Interviewer: The target is an allophanate hydrolase C-terminal domain-containing protein: MSHDTVLMFVNGQAMSGGPLNDALASARFVGPVRTAPGYRFFSFGDVFPGLAPVRDGGWSVPGEVYEVTYAELRDKLLPREPAELELSVIELEDGRGALSMVCRSYPGSGGQAREITAPGGWREHLGEPAGSR

The starting nanobody, numbered sequentially like the target: EVQLVESGGGVVQPGGSLRLSCAASGSIFRIYDMAWYRQAPGKQRELVALIQSNGTIKSADSVKGRFTISRVNAKDTVYLQMNSLRPEDTALYYCYMNTIANLRFVNYWGQGTLVTVSS

Modelled complex:
Amino acid sequence: MSHDTVLMFVNGQAMSGGPLNDALASARFVGPVRTAPGYRFFSFGDVFPGLAPVRDGGWSVPGEVYEVTYAELRDKLLPREPAELELSVIELEDGRGALSMVCRSYPGSGGQAREITAPGGWREHLGEPAGSR
Amino acid sequence: EVQLVESGGGVVQPGGSLRLSCAASGSIFRIYDMAWYRQAPGKQRELVALIQSNGTIKSADSVKGRFTISRVNAKDTVYLQMNSLRPEDTALYYCYMNTIANLRFVNYWGQGTLVTVSS
Repeated sequence: MSHDTVLMFVNGQAMSGGPLNDALASARFVGPVRTAPGYRFFSFGDVFPGLAPVRDGGWSVPGEVYEVTYAELRDKLLPREPAELELSVIELEDGRGALSMVCRSYPGSGGQAREITAPGGWREHLGEPAGSR
Repeated sequence: EVQLVESGGGVVQPGGSLRLSCAASGSIFRIYDMAWYRQAPGKQRELVALIQSNGTIKSADSVKGRFTISRVNAKDTVYLQMNSLRPEDTALYYCYMNTIANLRFVNYWGQGTLVTVSS
């Protein structure tokens, strides 16, 4: 019972090689995947990104899936998530469901969020010159 | 090793058309995205059009209605049909491909093909 796991999709700071990947040190890496084509993707000051589910105009955003226990989720991942994001269920391109952090509200054109259009997702976005560290 | 080979660039008058092709070769597990980028002198490289393996297409606003991206999966080839060309379309056009290597999404770039639109 205490070993129950869920799929967690990460596409920002918690991805392998990222600054918060240590939160997943005990989790099983399942592999790289993309979302179903129903999402848009936004940068918050080039510090962290967020998915936004949409009915139209979405695309398949790349990320990584880990198997996490509920304890890891509660104790290691969720306490480090920014206030702009919330835990939700998303659909992956291969039909699987996964937990992921999504934008709590859809970013408006006047907000701090900027849409990410890089096809390679967060890594590619940060590899472009503007604002990456 | 993965290679992207572009062709179809050249010199054309305003209002003209060109068709760019890019063939991917090498040990490719699965192609996820193919795209065209362009870079004009003194400007940053910009996405022109993207086609994902699931059929999703996105284009830059500056080229909508004039440029069409397509792919032929059996040939691992992406095309860019460029119509109603303008002087501001002058740039080096790069083919882009995204795939998985070493358990990560990675991208590959071609060398570029020059498109010059001049009166």

Designer: Nothing here is measured; all structures and outcomes are computed predictions.

Interviewer: The binder's Asn54, in CDR2, hydrogen-bonds to target Ser60, and its Asn107, in CDR3, grazes target Glu124. Do serine in place of Asn54 and arginine in place of Asn107 make it bind better?

Designer: No, predicted binding is far worse. Arg107 forms a salt bridge with Glu124, but Ser54 holds no contact, and binder Tyr96 loses its hydrogen bond to target Gly120. The bridge apparently cannot compensate.

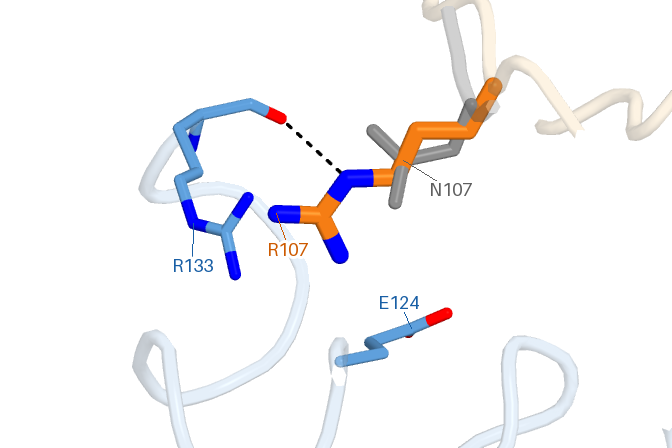
Arginine in place of Asn107 near target Glu124 and Arg133, with the old side chain gray, the new orange and the target blue. Here and below, any dashes link polar atoms that lie close in one sampled model; the discussion ignores those that don't recur across predictions.

Interviewer: In CDR3, Ile100 rests on target Pro32 and Leu103 on target Phe29. Do arginine in place of Ile100 and valine in place of Leu103 favor binding or disfavor it?

Designer: They strongly disfavor it in the prediction, leaving no reliable placement. Charge may suit the nonpolar proline poorly.

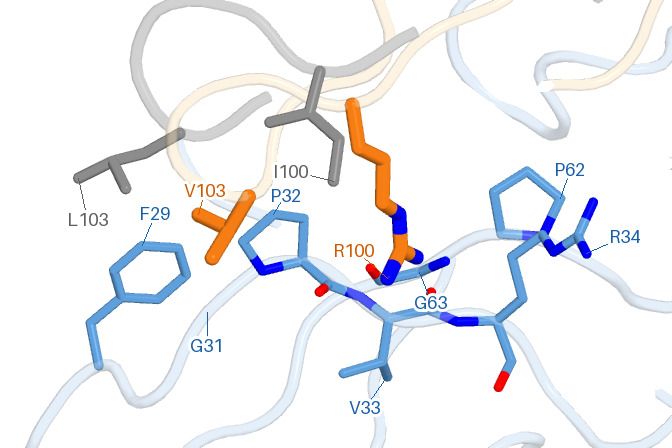
Arginine in place of Ile100 and valine in place of Leu103, near target Phe29 and Pro32.

Interviewer: At those same contacts, how do leucine in place of Ile100 and histidine in place of Leu103 stack up against the working design?

Designer: Far behind in predicted binding, with an uncertain pose. Leucine stays hydrophobic, so its shape or the histidine may be responsible.

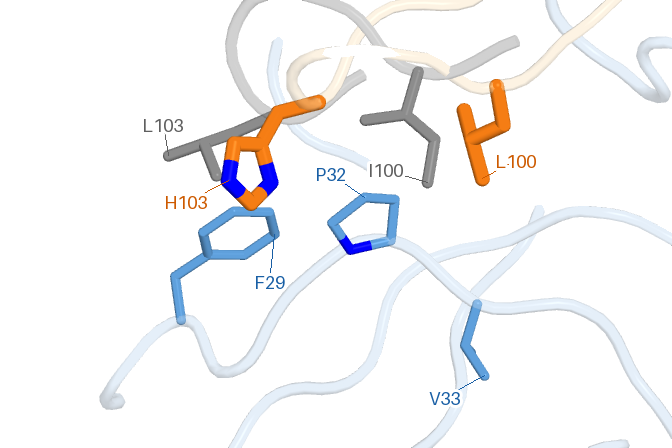
Leucine in place of Ile100 and histidine in place of Leu103, near target Phe29 and Pro32.

Interviewer: CDR1's Asp33 pairs with target Arg34, while Tyr96 hydrogen-bonds to target Gly120 and Glu124. Do threonine in place of Asp33 and arginine in place of Tyr96 improve complementarity?

Designer: No, modelled binding worsens sharply, and no convincing complex emerges. Losing a salt bridge and an aromatic anchor together probably costs too much.

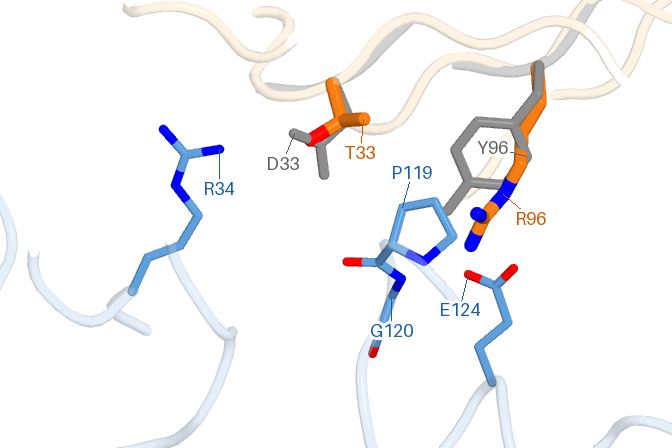
Threonine in place of Asp33 and arginine in place of Tyr96, near target Arg34 and Glu124.

Interviewer: CDR2's Leu50 lies against target Pro119, and Asn107 skims target Glu124. Isoleucine in place of Leu50 with arginine in place of Asn107 would impair recognition. True?

Designer: True, severely, by prediction. The pose is unreliable, so contacts cannot explain it, though Arg107 has now appeared in two losing variants.

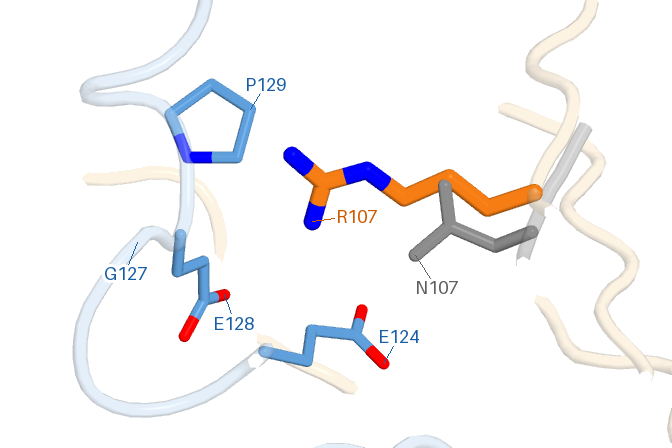
Arginine in place of Asn107, near target Glu124 and Glu128.

Interviewer: Asn54 bonds to target Ser60, while CDR3's Asn102 has no stable partner. Do serine in place of Asn54 and glycine in place of Asn102 improve binding?

Designer: No, it is predicted to bind worse. Neither new residue holds the target; serine may be too short to reach Ser60.

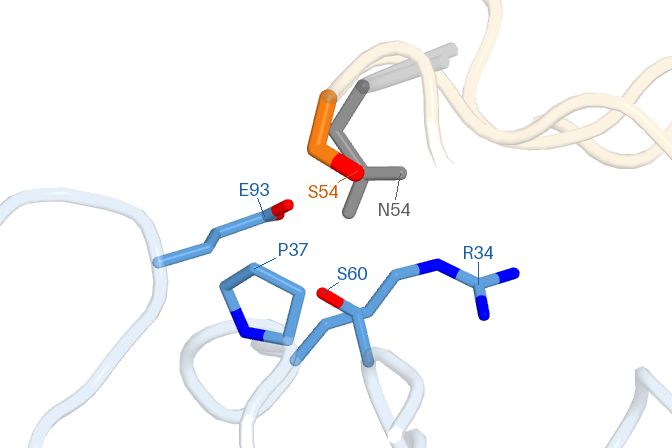
Serine in place of Asn54, near target Ser60.

Interviewer: Leu103 touches target Phe29, and Arg104 hydrogen-bonds to target Ser16 beside target Arg123. Do lysine in place of Leu103 and glutamine in place of Arg104 favor binding?

Designer: They heavily disfavor predicted binding, and the placement is doubtful. Any relief from separating the like charges seems outweighed.

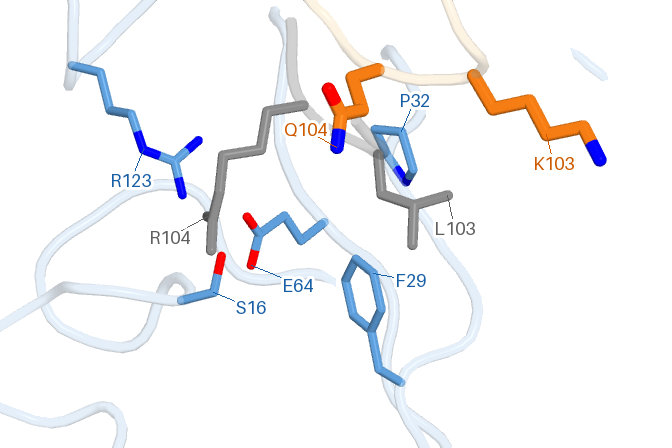
Lysine in place of Leu103 and glutamine in place of Arg104, near target Ser16, Phe29 and Arg123.

Interviewer: Asn54 meets target Ser60, and CDR3's Phe105 covers target Pro32, Val33, Arg34 and Pro62. How do aspartate in place of Asn54 and alanine in place of Phe105 compare?

Designer: Far behind the working design in the model, without a dependable pose. Alanine probably leaves that strand surface uncovered.

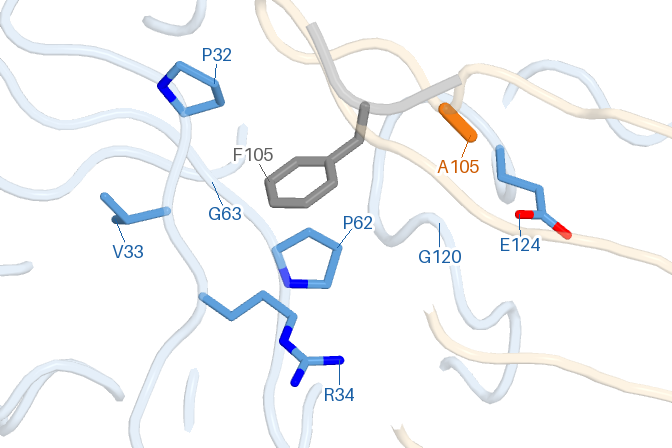
Alanine in place of Phe105, near target Pro32, Val33, Arg34 and Pro62.

Interviewer: CDR1's Tyr32 contacts target Arg34, as does Phe105. Do phenylalanine in place of Tyr32 and leucine in place of Phe105 improve the fit?

Designer: No, computed binding worsens. The binder shifts, Phe32 loses contact, and Leu105 moves to target Glu124. The larger ring at 105 may help hold the original position.

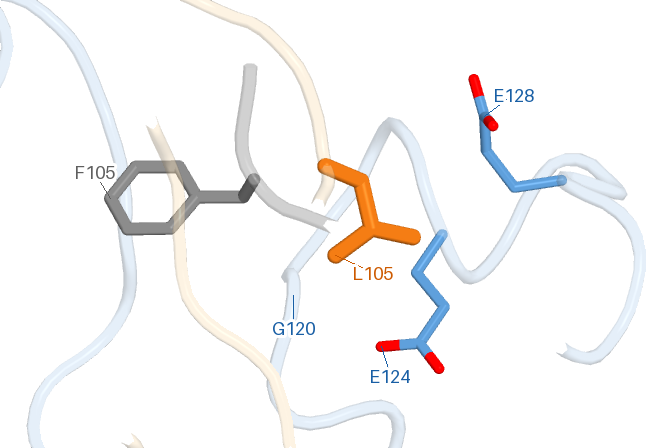
Leucine in place of Phe105, near target Gly120, Glu124 and Glu128.

Interviewer: Leu103 sits on target Phe29, with Asn107 brushing target Glu124. Aspartate in place of Leu103 and lysine in place of Asn107 would impair recognition. True?

Designer: True, the predicted impairment is large. The pose moves, both new residues merely graze the target, and framework Tyr37 loses its bond to Glu124. Aspartate seems a poor partner for an aromatic face.

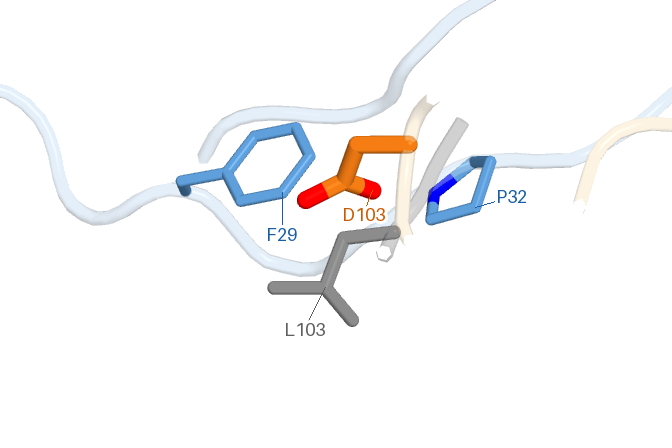
Aspartate in place of Leu103, near target Phe29 and Pro32.

Interviewer: In CDR2, Leu50 touches target Pro119 and Lys58 lies along target Trp59. Do aspartate in place of Leu50 and proline in place of Lys58 strengthen binding?

Designer: No, expected binding falls steeply, with no trustworthy pose. Aspartate would put charge against a nonpolar ring, and proline may distort the binder's strand.

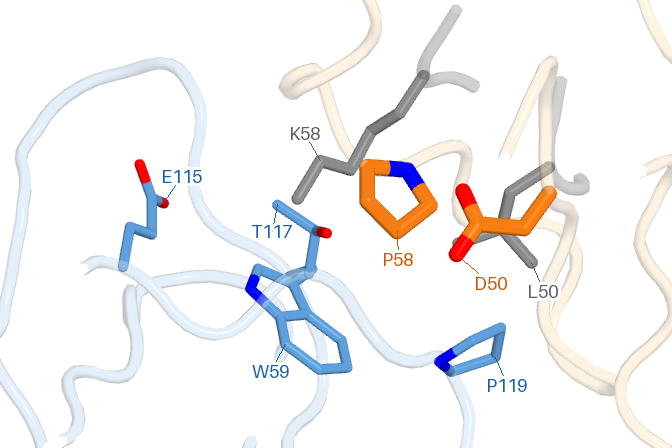
Aspartate in place of Leu50 and proline in place of Lys58, near target Trp59 and Pro119.

Interviewer: CDR1's Arg30 grazes target Glu93, and CDR2's Ser53 hydrogen-bonds to target Arg34. Do lysine in place of Arg30 and asparagine in place of Ser53 favor binding?

Designer: They strongly disfavor it, the model says. Lys30 has no lasting contact. Asn53 keeps the bond, but binder Tyr32 leaves Arg34 and Tyr96 loses its Gly120 bond, perhaps through crowding.

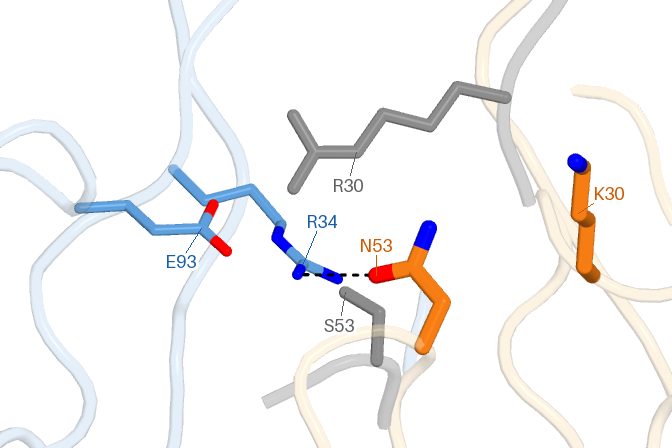
Lysine in place of Arg30 and asparagine in place of Ser53, near target Arg34 and Glu93.

Interviewer: Leu50 and Ile100 rest on target Pro119 and Pro32, respectively. Where do tyrosine in place of Leu50 and leucine in place of Ile100 stand?

Designer: Far behind on predicted binding, with no settled placement. These proline contacts may need particular shapes as well as hydrophobicity.

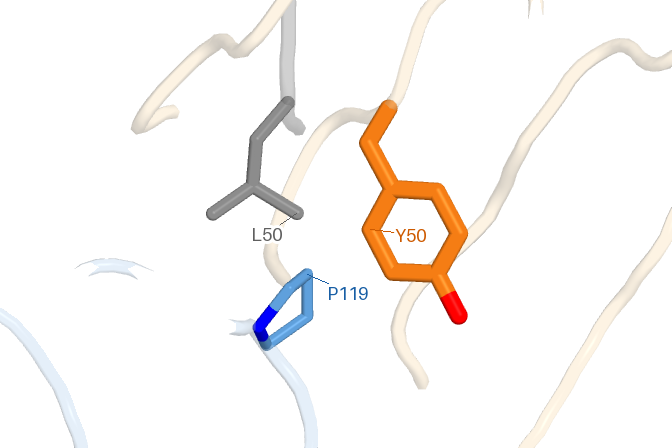
Tyrosine in place of Leu50, near target Pro119.

Interviewer: CDR1's Ile31 has no stable contact, and CDR3's Asn98 brushes target Gly120. Do asparagine in place of Ile31 and glutamine in place of Asn98 improve complementarity?

Designer: Yes, predicted binding improves, and this becomes the working design. Both form backbone hydrogen bonds with target Arg34, and Gln98 bonds to it further, perhaps thanks to its longer reach. Binder Tyr32 and Ser53 release Arg34, while framework Leu47 gains target Pro119. Neither change can be credited alone.

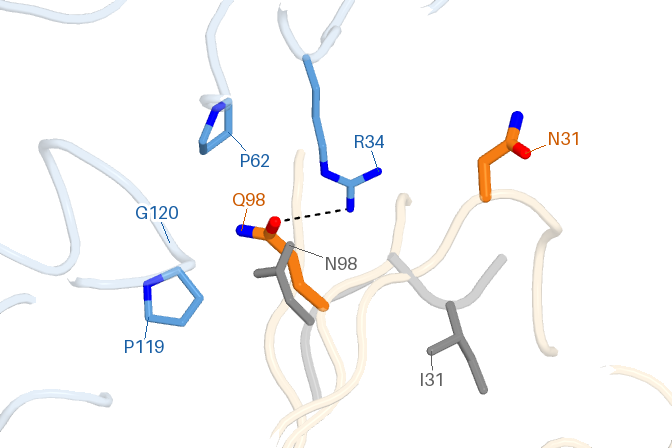
Asparagine in place of Ile31 and glutamine in place of Asn98, near target Arg34 and Gly120.

Interviewer: The binder's own Phe29, in CDR1, has no steady partner, and Leu103 now only skims target Phe29 and Pro32. Aspartate in place of binder Phe29 and arginine in place of Leu103 would impair recognition. True?

Designer: Not true; modelled recognition improves, and both changes carry forward. Arg103 lies against target Phe29 and hydrogen-bonds to the backbone there and at Val30. Arginine offers a long stem and a flat, bond-donating tip, which may explain the gain, although Asp29 could contribute without contact.

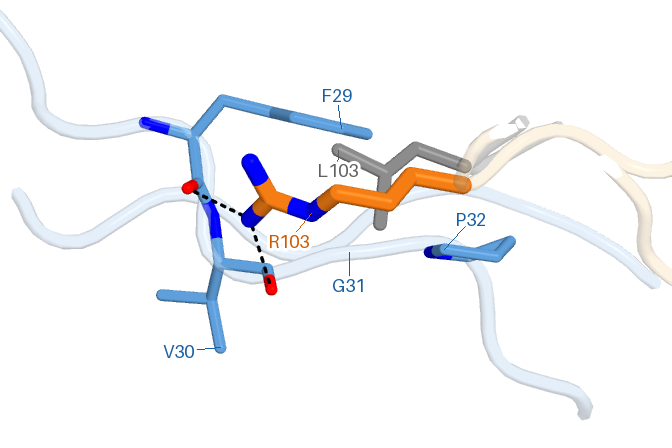
Arginine in place of Leu103, near target Phe29 and Val30.

Interviewer: CDR2's Gln52 touches target Trp59 and bonds to the Ser60 backbone, while Lys58 flanks Trp59. Do threonine in place of Gln52 and methionine in place of Lys58 give better binding?

Designer: No, predicted binding is much worse and the pose uncertain. Threonine may not reach that target loop.

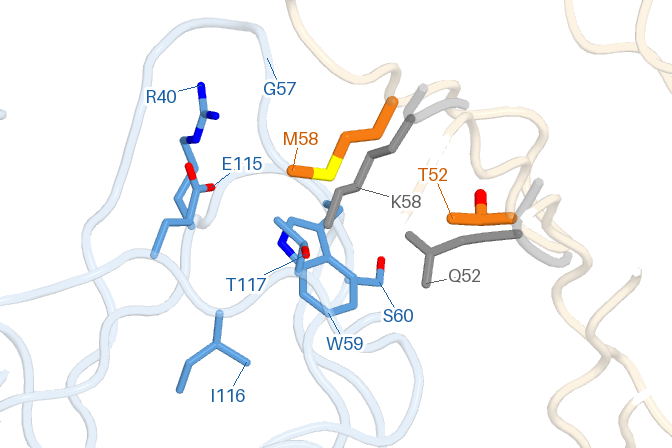
Threonine in place of Gln52 and methionine in place of Lys58, near target Trp59 and Ser60.

Interviewer: Arg103 bonds to the target backbone, and both it and Arg104 now touch target Phe29. Do tryptophan in place of Arg103 and methionine in place of Arg104 favor binding?

Designer: They disfavor it in the prediction. Trp103 covers target Phe29 through Gly31 without those hydrogen bonds, and Met104 only grazes Pro32. Packing alone seems insufficient.

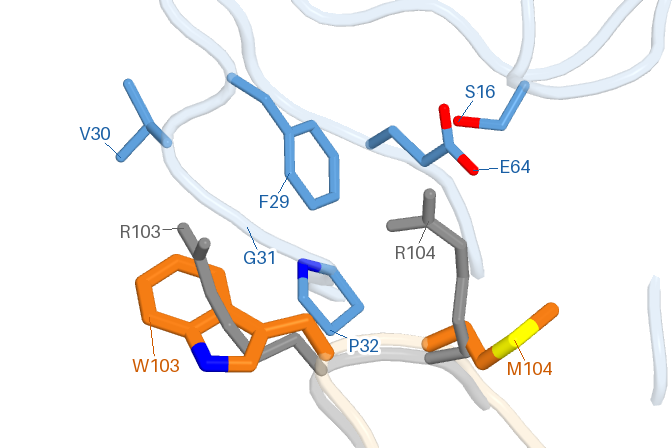
Tryptophan in place of Arg103 and methionine in place of Arg104, near target Phe29, Val30 and Pro32.

Interviewer: Which design is best overall?

Designer: The one carrying Asp29, Asn31, Gln98 and Arg103, predicted to bind far better than the start, with a confidently modelled interface: EVQLVESGGGVVQPGGSLRLSCAASGSIDRNYDMAWYRQAPGKQRELVALIQSNGTIKSADSVKGRFTISRVNAKDTVYLQMNSLRPEDTALYYCYMQTIANRRFVNYWGQGTLVTVSS

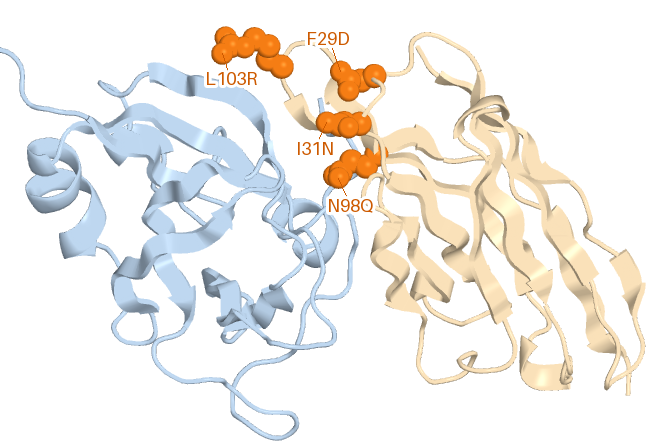
The final complex, target pale blue and binder pale orange, with changed side chains as orange spheres.

Interviewer: What does this target want from a binder?

Designer: The predictions favor surrounding target Arg34 with an acidic Asp33 and polar Asn31 and Gln98. Along the same strand, they favor hydrophobic Ile100 and aromatic Phe105 over target Pro32, with Arg103 bonding to the backbone and Arg104 beside target Phe29.

Target Pro119 suits binder Leu47, Leu50, Tyr37 and Tyr96, whose tyrosine hydroxyls can also bond to target Glu124. The target's Trp59 and Ser60 suit polar Gln52 and Asn54, with Lys58 along the ring.

The predictions discourage shrinking Phe105, shortening Gln52 or Asn54, replacing Leu50 or Ile100, and adding positive charge at 107. Because changes come in pairs, each single-position lesson remains an inference.